Researcher: A histidine, the kind of residue Hpt domains use to relay a phosphoryl group, stands out at this site. The target is an Hpt domain-containing protein from Roseobacteraceae: MINWDRVTELREEIGPEDFAEVVEIFLEEVEQVTSRLETAPSMASLGADLHFLKGGALNLGFNAFSTLCQAGETSCAEGTPESVDIARILQAYAESKAEFQAQLNA

The starting minibinder is: SEALYRRRAEKMKNILIRLAKKLEIKPGAAREVIELYERSVELFRNLPFALVEIFRAAYLEIIEIKKAQEAAAQ

Here is the predicted structure of the unmutated complex.
Amino acid sequence: MINWDRVTELREEIGPEDFAEVVEIFLEEVEQVTSRLETAPSMASLGADLHFLKGGALNLGFNAFSTLCQAGETSCAEGTPESVDIARILQAYAESKAEFQAQLNA
Amino acid sequence: SEALYRRRAEKMKNILIRLAKKLEIKPGAAREVIELYERSVELFRNLPFALVEIFRAAYLEIIEIKKAQEAAAQ
């Protein structure tokens, strides 16, 4: 679900206080997109949205979520955006976020 | 909103500045990274969700500069 080596590397590089600020900003930006996908998805912008989500998740180590976003982006590039399982993608994000937040409290 | 975008961009800029200081990046090189970051933030401000990519690019550039400085010190 989450690449914990990636999370540890980022936290060590920027420090715990700055890491918390980056996490807050990234989650707010990601959730602006995931909220739109949940409530009012647009097939015209779906590929770009998934590309953004994939890139953003890599800094937090949400590898499973990023992999699903990549698969969906590929489907959009192949001309089948309607085949993207948005609900599964949103579930993977929610699972990744919950695991990430639980680990931060460990 | 545009105000929220600018506020987030400023927070991330300050993180990059602190990182460059922590890693002892030469001031001239750090300035160049921050200037490119600021230009990119303004250039792409009309593209939704570009800020994560701009931050990542700047972060990785700082890491590469650190590696180059360490190699030069060998």
């Amino acid at each position: 679900m989450i690449n914990w080596d990636r999370v540890t590397e980022l936290r060590e590089e920027i420090g715990p206080e700055d890491f918390a600020e980056v996490v807050e900003i990234f989650l707010e930006e990601v959730e602006q997109v995931t909220s739109r996908l949940e409530t009012a998805p647009s097939m015209a912008s779906l590929g770009a949205d998934l590309h953004f989500l994939k890139g953003g998740a890599l800094n937090l180590g949400f590898n499973a979520f990023s992999t699903l976003c990549q698969a969906g982006e590929t489907s959009c590039a192949e001309g089948t955006p309607e085949s993207v399982d948005i609900a599964r993608i949103l579930q993977a994000y929610a699972e990744s976020k919950a695991e990430f937040q639980a680990q931060l409290n460990a | 909103s545009e105000a929220l975008y600018r506020r987030r961009a400023e927070k991330m800029k300050n993180i990059l500045i602190r990182l460059a200081k922590k890693l002892e990046i030469k001031p001239g090189a750090a300035r160049e990274v921050i200037e490119l970051y600021e230009r990119s933030v303004e250039l792409f401000r009309n593209l939704p969700f570009a800020l994560v990519e701009i931050f990542r690019a700047a972060y990785l550039e700082i890491i590469e500069i650190k590696k180059a400085q360490e190699a030069a010190a060998q």

How do they meet?

Modeller: Every structure and binding effect here is inferred by computation, and none is measured. That histidine, target H51, lies on a helical surface where hydrophobic residues such as L10, I14, V22, I25, F26 and F52 mingle with many acidic ones. The binder faces it with helix 1, helix 3 and the loop before helix 3. Each step is compared with the parent, meaning the best design so far.

Researcher: What does K22→S do in binder helix 1?

Modeller: It is predicted to be tolerated. The lysine hydrogen-bonds to the backbone of target E13, while serine makes no lasting contact, so that bond seems to contribute little. With nothing gained, the parent stays.

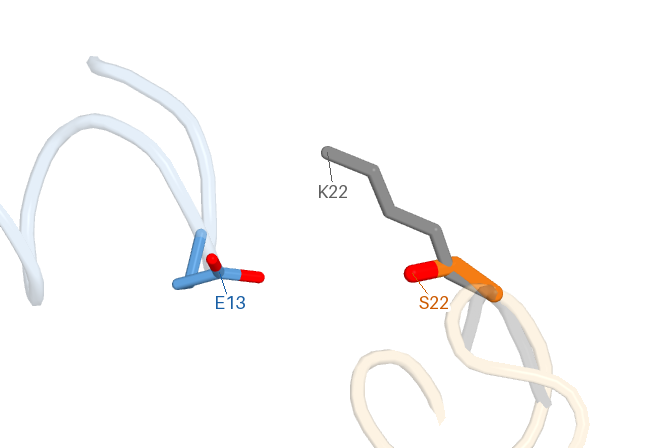
K22→S near target E13, with the old binder laid onto the new pose, the old side chain gray, the new one orange and the target blue. In every panel, a dashed line is a polar contact in that particular model; a bond that most other predictions lack is treated as absent in the text.

Researcher: And R18→M, a turn earlier?

Modeller: That mutation is predicted to diminish binding, so arginine is kept. Binder R18 forms a salt bridge with target D18, and the variant cannot be placed with confidence. Methionine is long but uncharged, which suggests that the charge matters here.

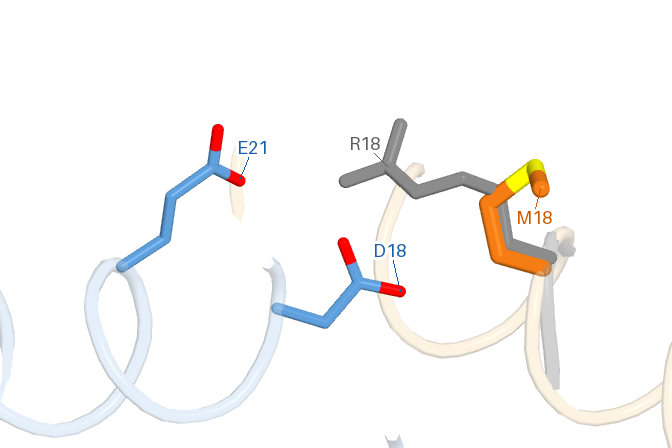
R18→M laid onto the parent's pose, beside target D18 and E21.

Researcher: What about E53→D in helix 3?

Modeller: It is computed to be neutral and is not kept. The glutamate has no steady partner, whereas the shorter aspartate hydrogen-bonds to target N59. Binder R8 meanwhile stops packing against target E28, so gain and loss may cancel.

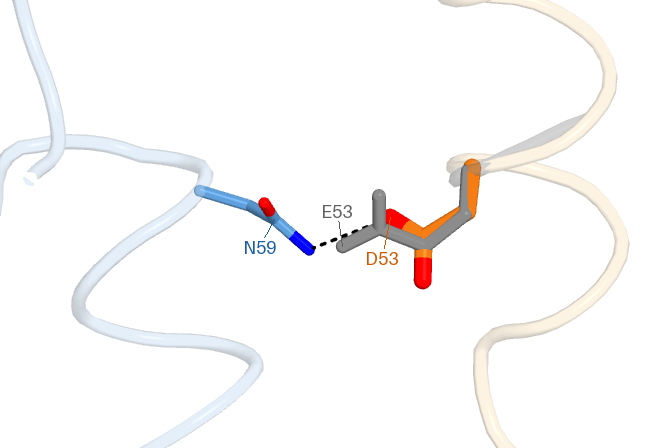
E53→D near target N59, with the old binder laid onto the new pose.

Researcher: How does M12→L fare in helix 1?

Modeller: This variant is expected to be a stronger binder and becomes the parent. Methionine rests against target I25 and F26; leucine sits against V22 and I25. Its branched, less flexible side chain may fit this hydrophobic patch while giving up less freedom.

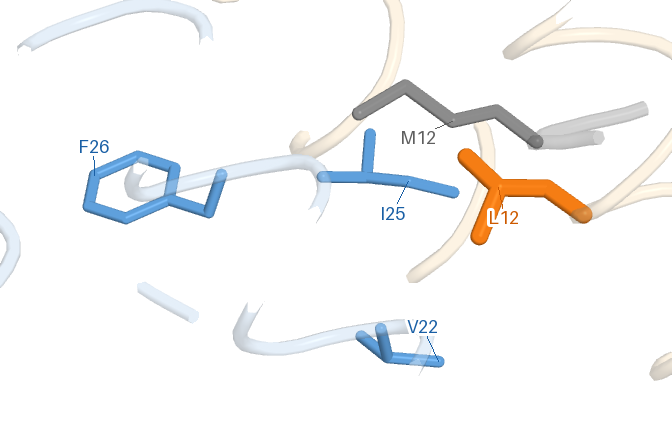
M12→L among target V22, I25 and F26.

Researcher: What comes of I15→W + F49→Q, in helix 1 and the loop?

Modeller: The pair is predicted to be severely damaging and is dropped. In the parent, binder I15 lies against target I14 and D18. Binder F49 nestles among target F26, E29, V30, F52, G55 and G56, with a backbone hydrogen bond to E29. The variant has no reliable pose. Tryptophan may be too bulky, or glutamine too polar, but this step cannot separate them.

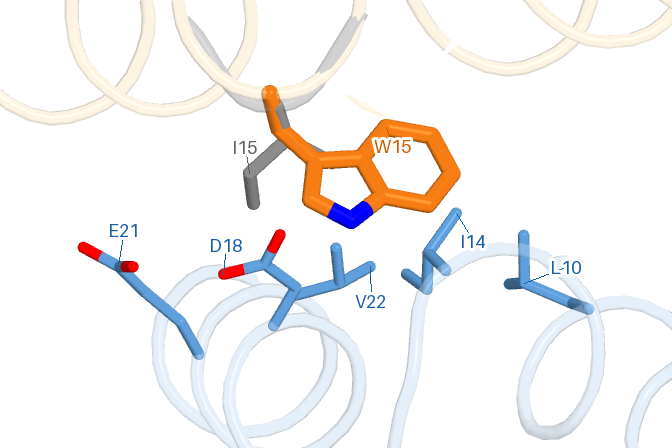
I15→W laid onto the parent's pose, with target L10, I14, D18, E21 and V22.

Researcher: And Y59→R + L60→F, both in helix 3?

Modeller: Together they are predicted to destabilize the complex greatly, so neither is kept. Binder Y59 lies against target L10 and E13; arginine gains a salt bridge to E13 but leaves L10. Binder L60 grazes target R6, and phenylalanine finds no steady partner. Elsewhere, binder R8 pairs with target E29 and binder R56 meets target N59, but binder L12 loses target V22, and binder I15 and L19 lose target I14. The new polar contacts apparently cannot replace that hydrophobic packing.

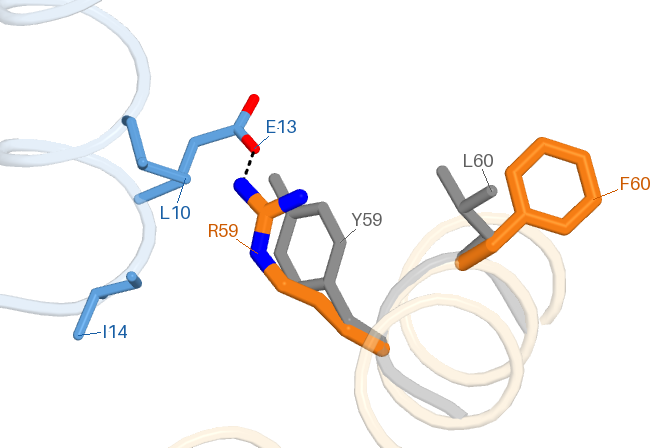
Y59→R + L60→F with target L10, E13 and I14, the old binder laid onto the new pose.

Researcher: What does Y59→I do alone?

Modeller: It is predicted to be tolerated, leaving the parent as it is. Isoleucine keeps target L10 and trades E13 for I14, so an aromatic ring seems unnecessary here.

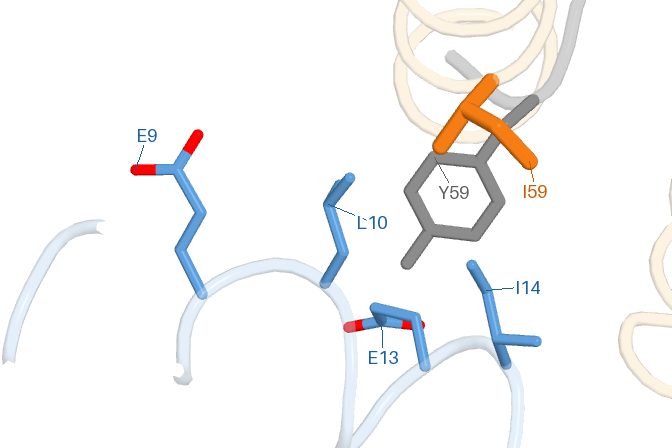
Y59→I beside target E9, L10, E13 and I14.

Researcher: How about R8→Y + I15→H in helix 1?

Modeller: This variant is expected to be a much weaker binder and is set aside. Binder R8 normally lies along target I25 and E28, forming a salt bridge with the latter, while binder I15 covers target I14 and D18. No dependable pose emerges after the change. Losing the charge or putting polar histidine against a hydrophobic residue could each be responsible.

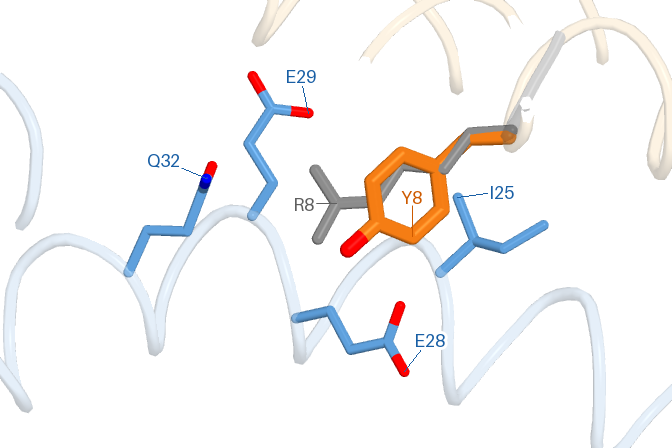
R8→Y laid onto the parent's pose, with target I25, E28, E29 and Q32.

Researcher: What follows from A50→S + I63→K, in the loop and helix 3?

Modeller: The combination is predicted to boost binding, and both mutations enter the parent. Alanine only brushes target E29, whereas serine settles against target F52. Isoleucine leans on target E13, whereas lysine forms a salt bridge with target E9, plausibly suiting that acidic edge. Binder P48 also gains target A48 and H51, and the backbone of binder L51 hydrogen-bonds to target E29, while binder L19 and F49 lose their packing against target E13 and F52, respectively. Neither mutation can take the credit alone.

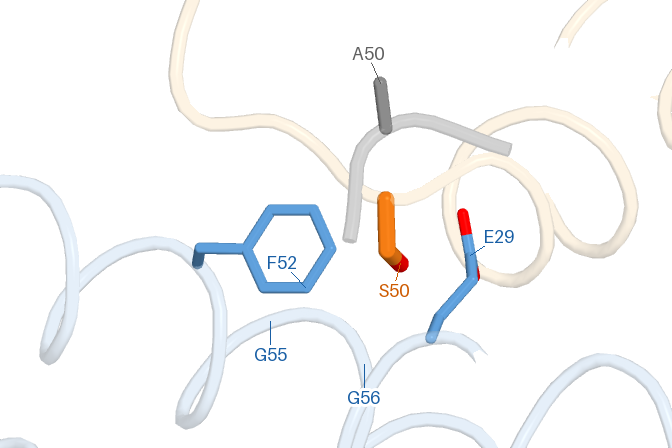
A50→S with target E29, F52, G55 and G56, the old binder laid onto the new pose.

Researcher: And F44→Y in helix 2?

Modeller: Predicted binding is essentially unchanged, and phenylalanine stays. Neither ring holds a contact with the target, so the added hydroxyl has no evident role in binding.

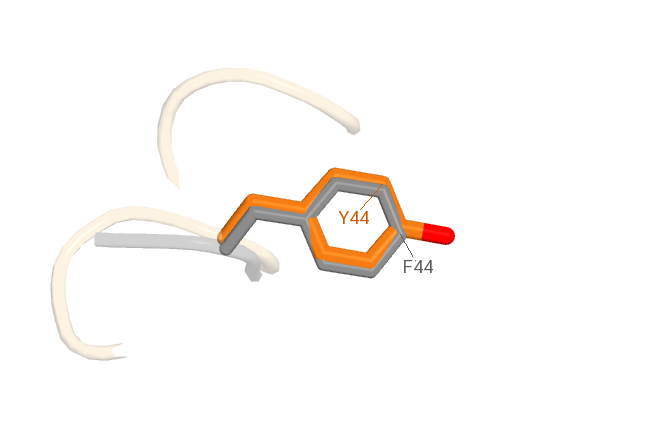
F44→Y, with no target residue close enough to draw.

Researcher: What about K22→Y + F49→V, in helix 1 and the loop?

Modeller: The pair is predicted to be tolerated but is not adopted. Tyrosine gives up the bond to the target E13 backbone, as serine does. In this parent, binder F49 only skims target H51 and F52, and valine still skims F52, so there is probably little packing left to lose.

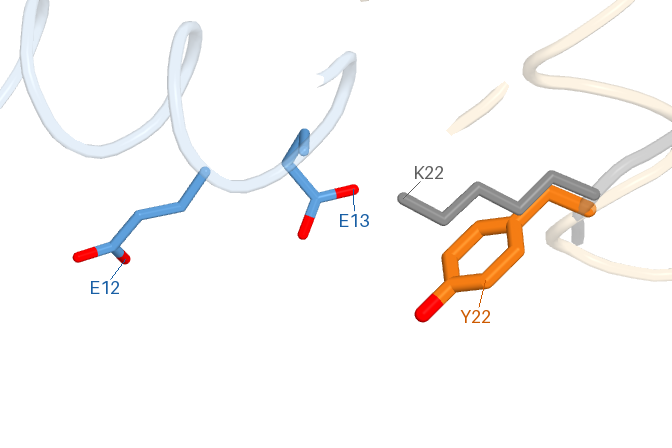
K22→Y near target E12 and E13.

Researcher: How does P48→S fare in the loop?

Modeller: It is computed to be neutral, so proline remains. Proline rests against target A48 and H51, while serine only brushes H51 and F52. Binder L51 loses packing with target E29, but binder V52 gains target V22, perhaps compensating.

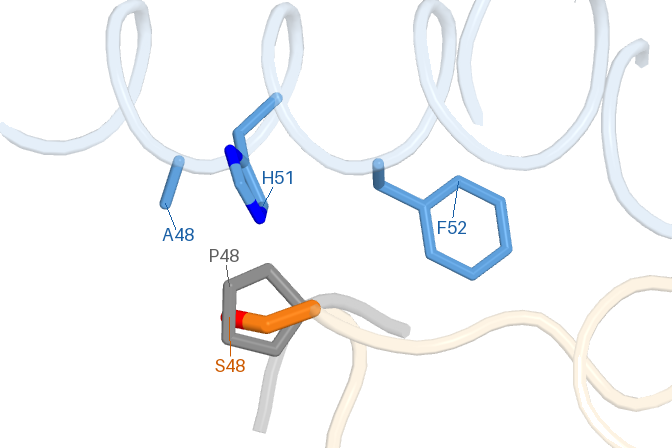
P48→S beside target A48, H51 and F52.

Researcher: And P48→Q + Y59→E, in the loop and helix 3?

Modeller: Binding is expected to stay about level, and the parent stands. Glutamine preserves the contacts with target A48 and H51. Glutamate still reaches target L10, though its charge sits near the similarly charged target E13. Binder L19 gains target E13, binder L51 loses packing with target E29, and binder R56 shifts its packing from target R6 to L10 and bonds to the N59 backbone. These adjustments may offset the repulsion.

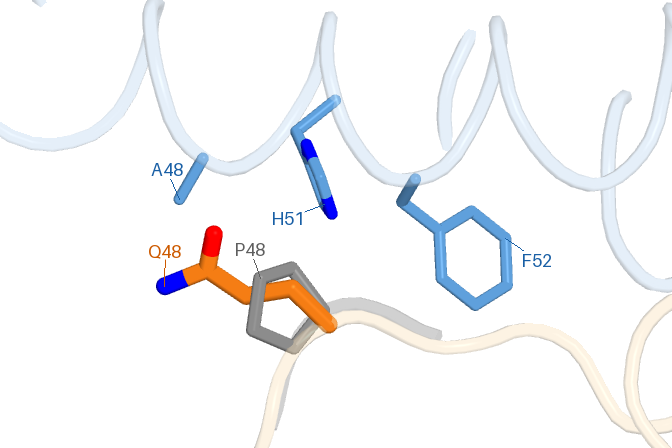
P48→Q beside target A48, H51 and F52.

Researcher: What does R56→Y do in helix 3?

Modeller: It is predicted to stabilize the complex and is carried forward. Arginine lies against target R6 and N59, bringing positive charges together. Tyrosine retains those neighbours, hydrogen-bonds to R6 and adds packing against target L10, although binder L51 loses packing with target E29. The likely benefit is that a neutral ring removes repulsion while offering both hydrophobic surface and a hydroxyl.

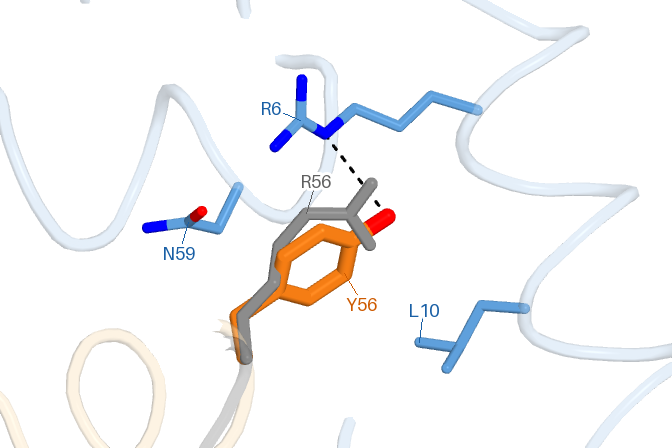
R56→Y among target R6, L10 and N59.

Researcher: What about L36→N in helix 2?

Modeller: The mutation is predicted to be tolerated, without displacing the parent. Neither residue engages the target, which may explain why the added polarity matters little.

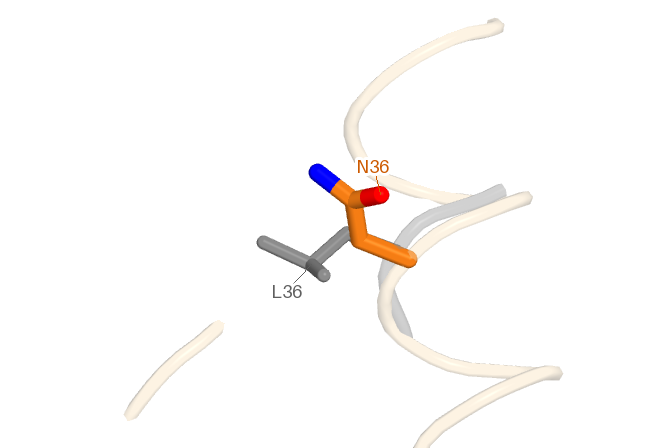
L36→N, with no target residue within drawing range.

Researcher: And R39→K, on the same helix?

Modeller: No real change is computed, so arginine stays. The swap preserves the positive charge, and neither side chain has a lasting target contact.

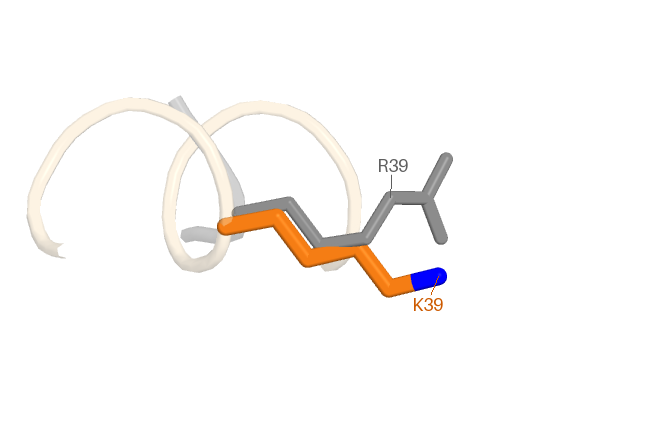
R39→K, with no target residue near enough to show.

Researcher: How does K11→Y fare in helix 1?

Modeller: It is computed to be unfavorable, and lysine is retained. Binder K11 lies against target E21 and forms a salt bridge with it. Tyrosine keeps that packing and hydrogen-bonds to target D18, but forfeits the charge pair. Binder L12 also loses target V22, and binder L19 slips from target I14 to E13. The new hydrogen bond probably cannot cover those losses.

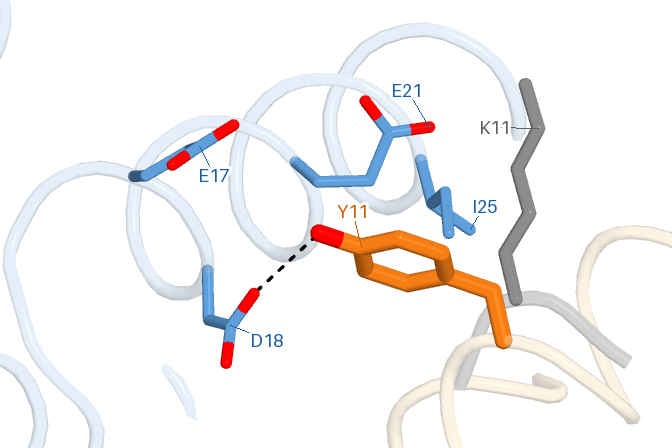
K11→Y with target E17, D18, E21 and I25.

Researcher: Which design ranks best overall?

Modeller: The one carrying M12→L + A50→S + R56→Y + I63→K, which is expected to be a much stronger binder than the start and has a confidently predicted interface. Its sequence is: SEALYRRRAEKLKNILIRLAKKLEIKPGAAREVIELYERSVELFRNLPFSLVEIFYAAYLEIKEIKKAQEAAAQ

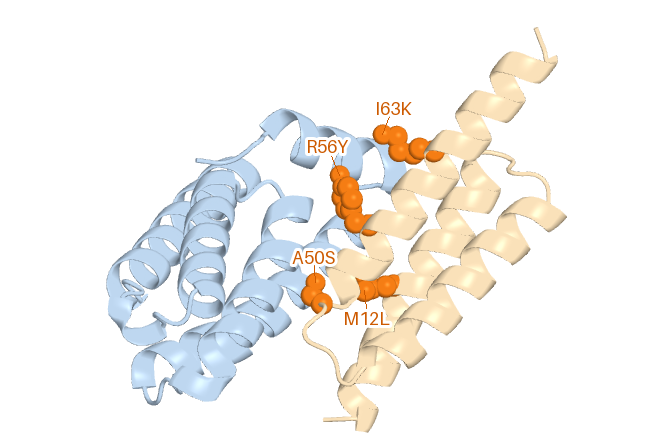
The whole final complex, with the target pale blue, the binder pale orange and the side chains that differ from the start as orange spheres.

Researcher: So what does this target want from a binder?

Modeller: The predictions favor a hydrophobic centre bordered by positive charges. Binder L12, I15, L19, V52 and F55 cover target I14, V22, I25 and F26, with leucine preferred to methionine at position 12. Around them, binder R8, K11, R18 and K63 pair with target E28, E21, D18 and E9, respectively. Beside target R6, however, binder position 56 does better with tyrosine than arginine. Binder S50 meets target F52, though its benefit appears only together with K63, and the backbone at binder L51 and V52 bonds to target E29.

Binder positions 22, 48 and 59 accept some variety, with every tolerated residue at 59 still touching target L10, and the helix 2 substitutions make little difference. The predictions argue against removing the charge at binder 11 or 18, and against trading central packing for polar contacts. Bulky or polar rings at binder 15 also look risky, although that evidence comes only from paired mutations.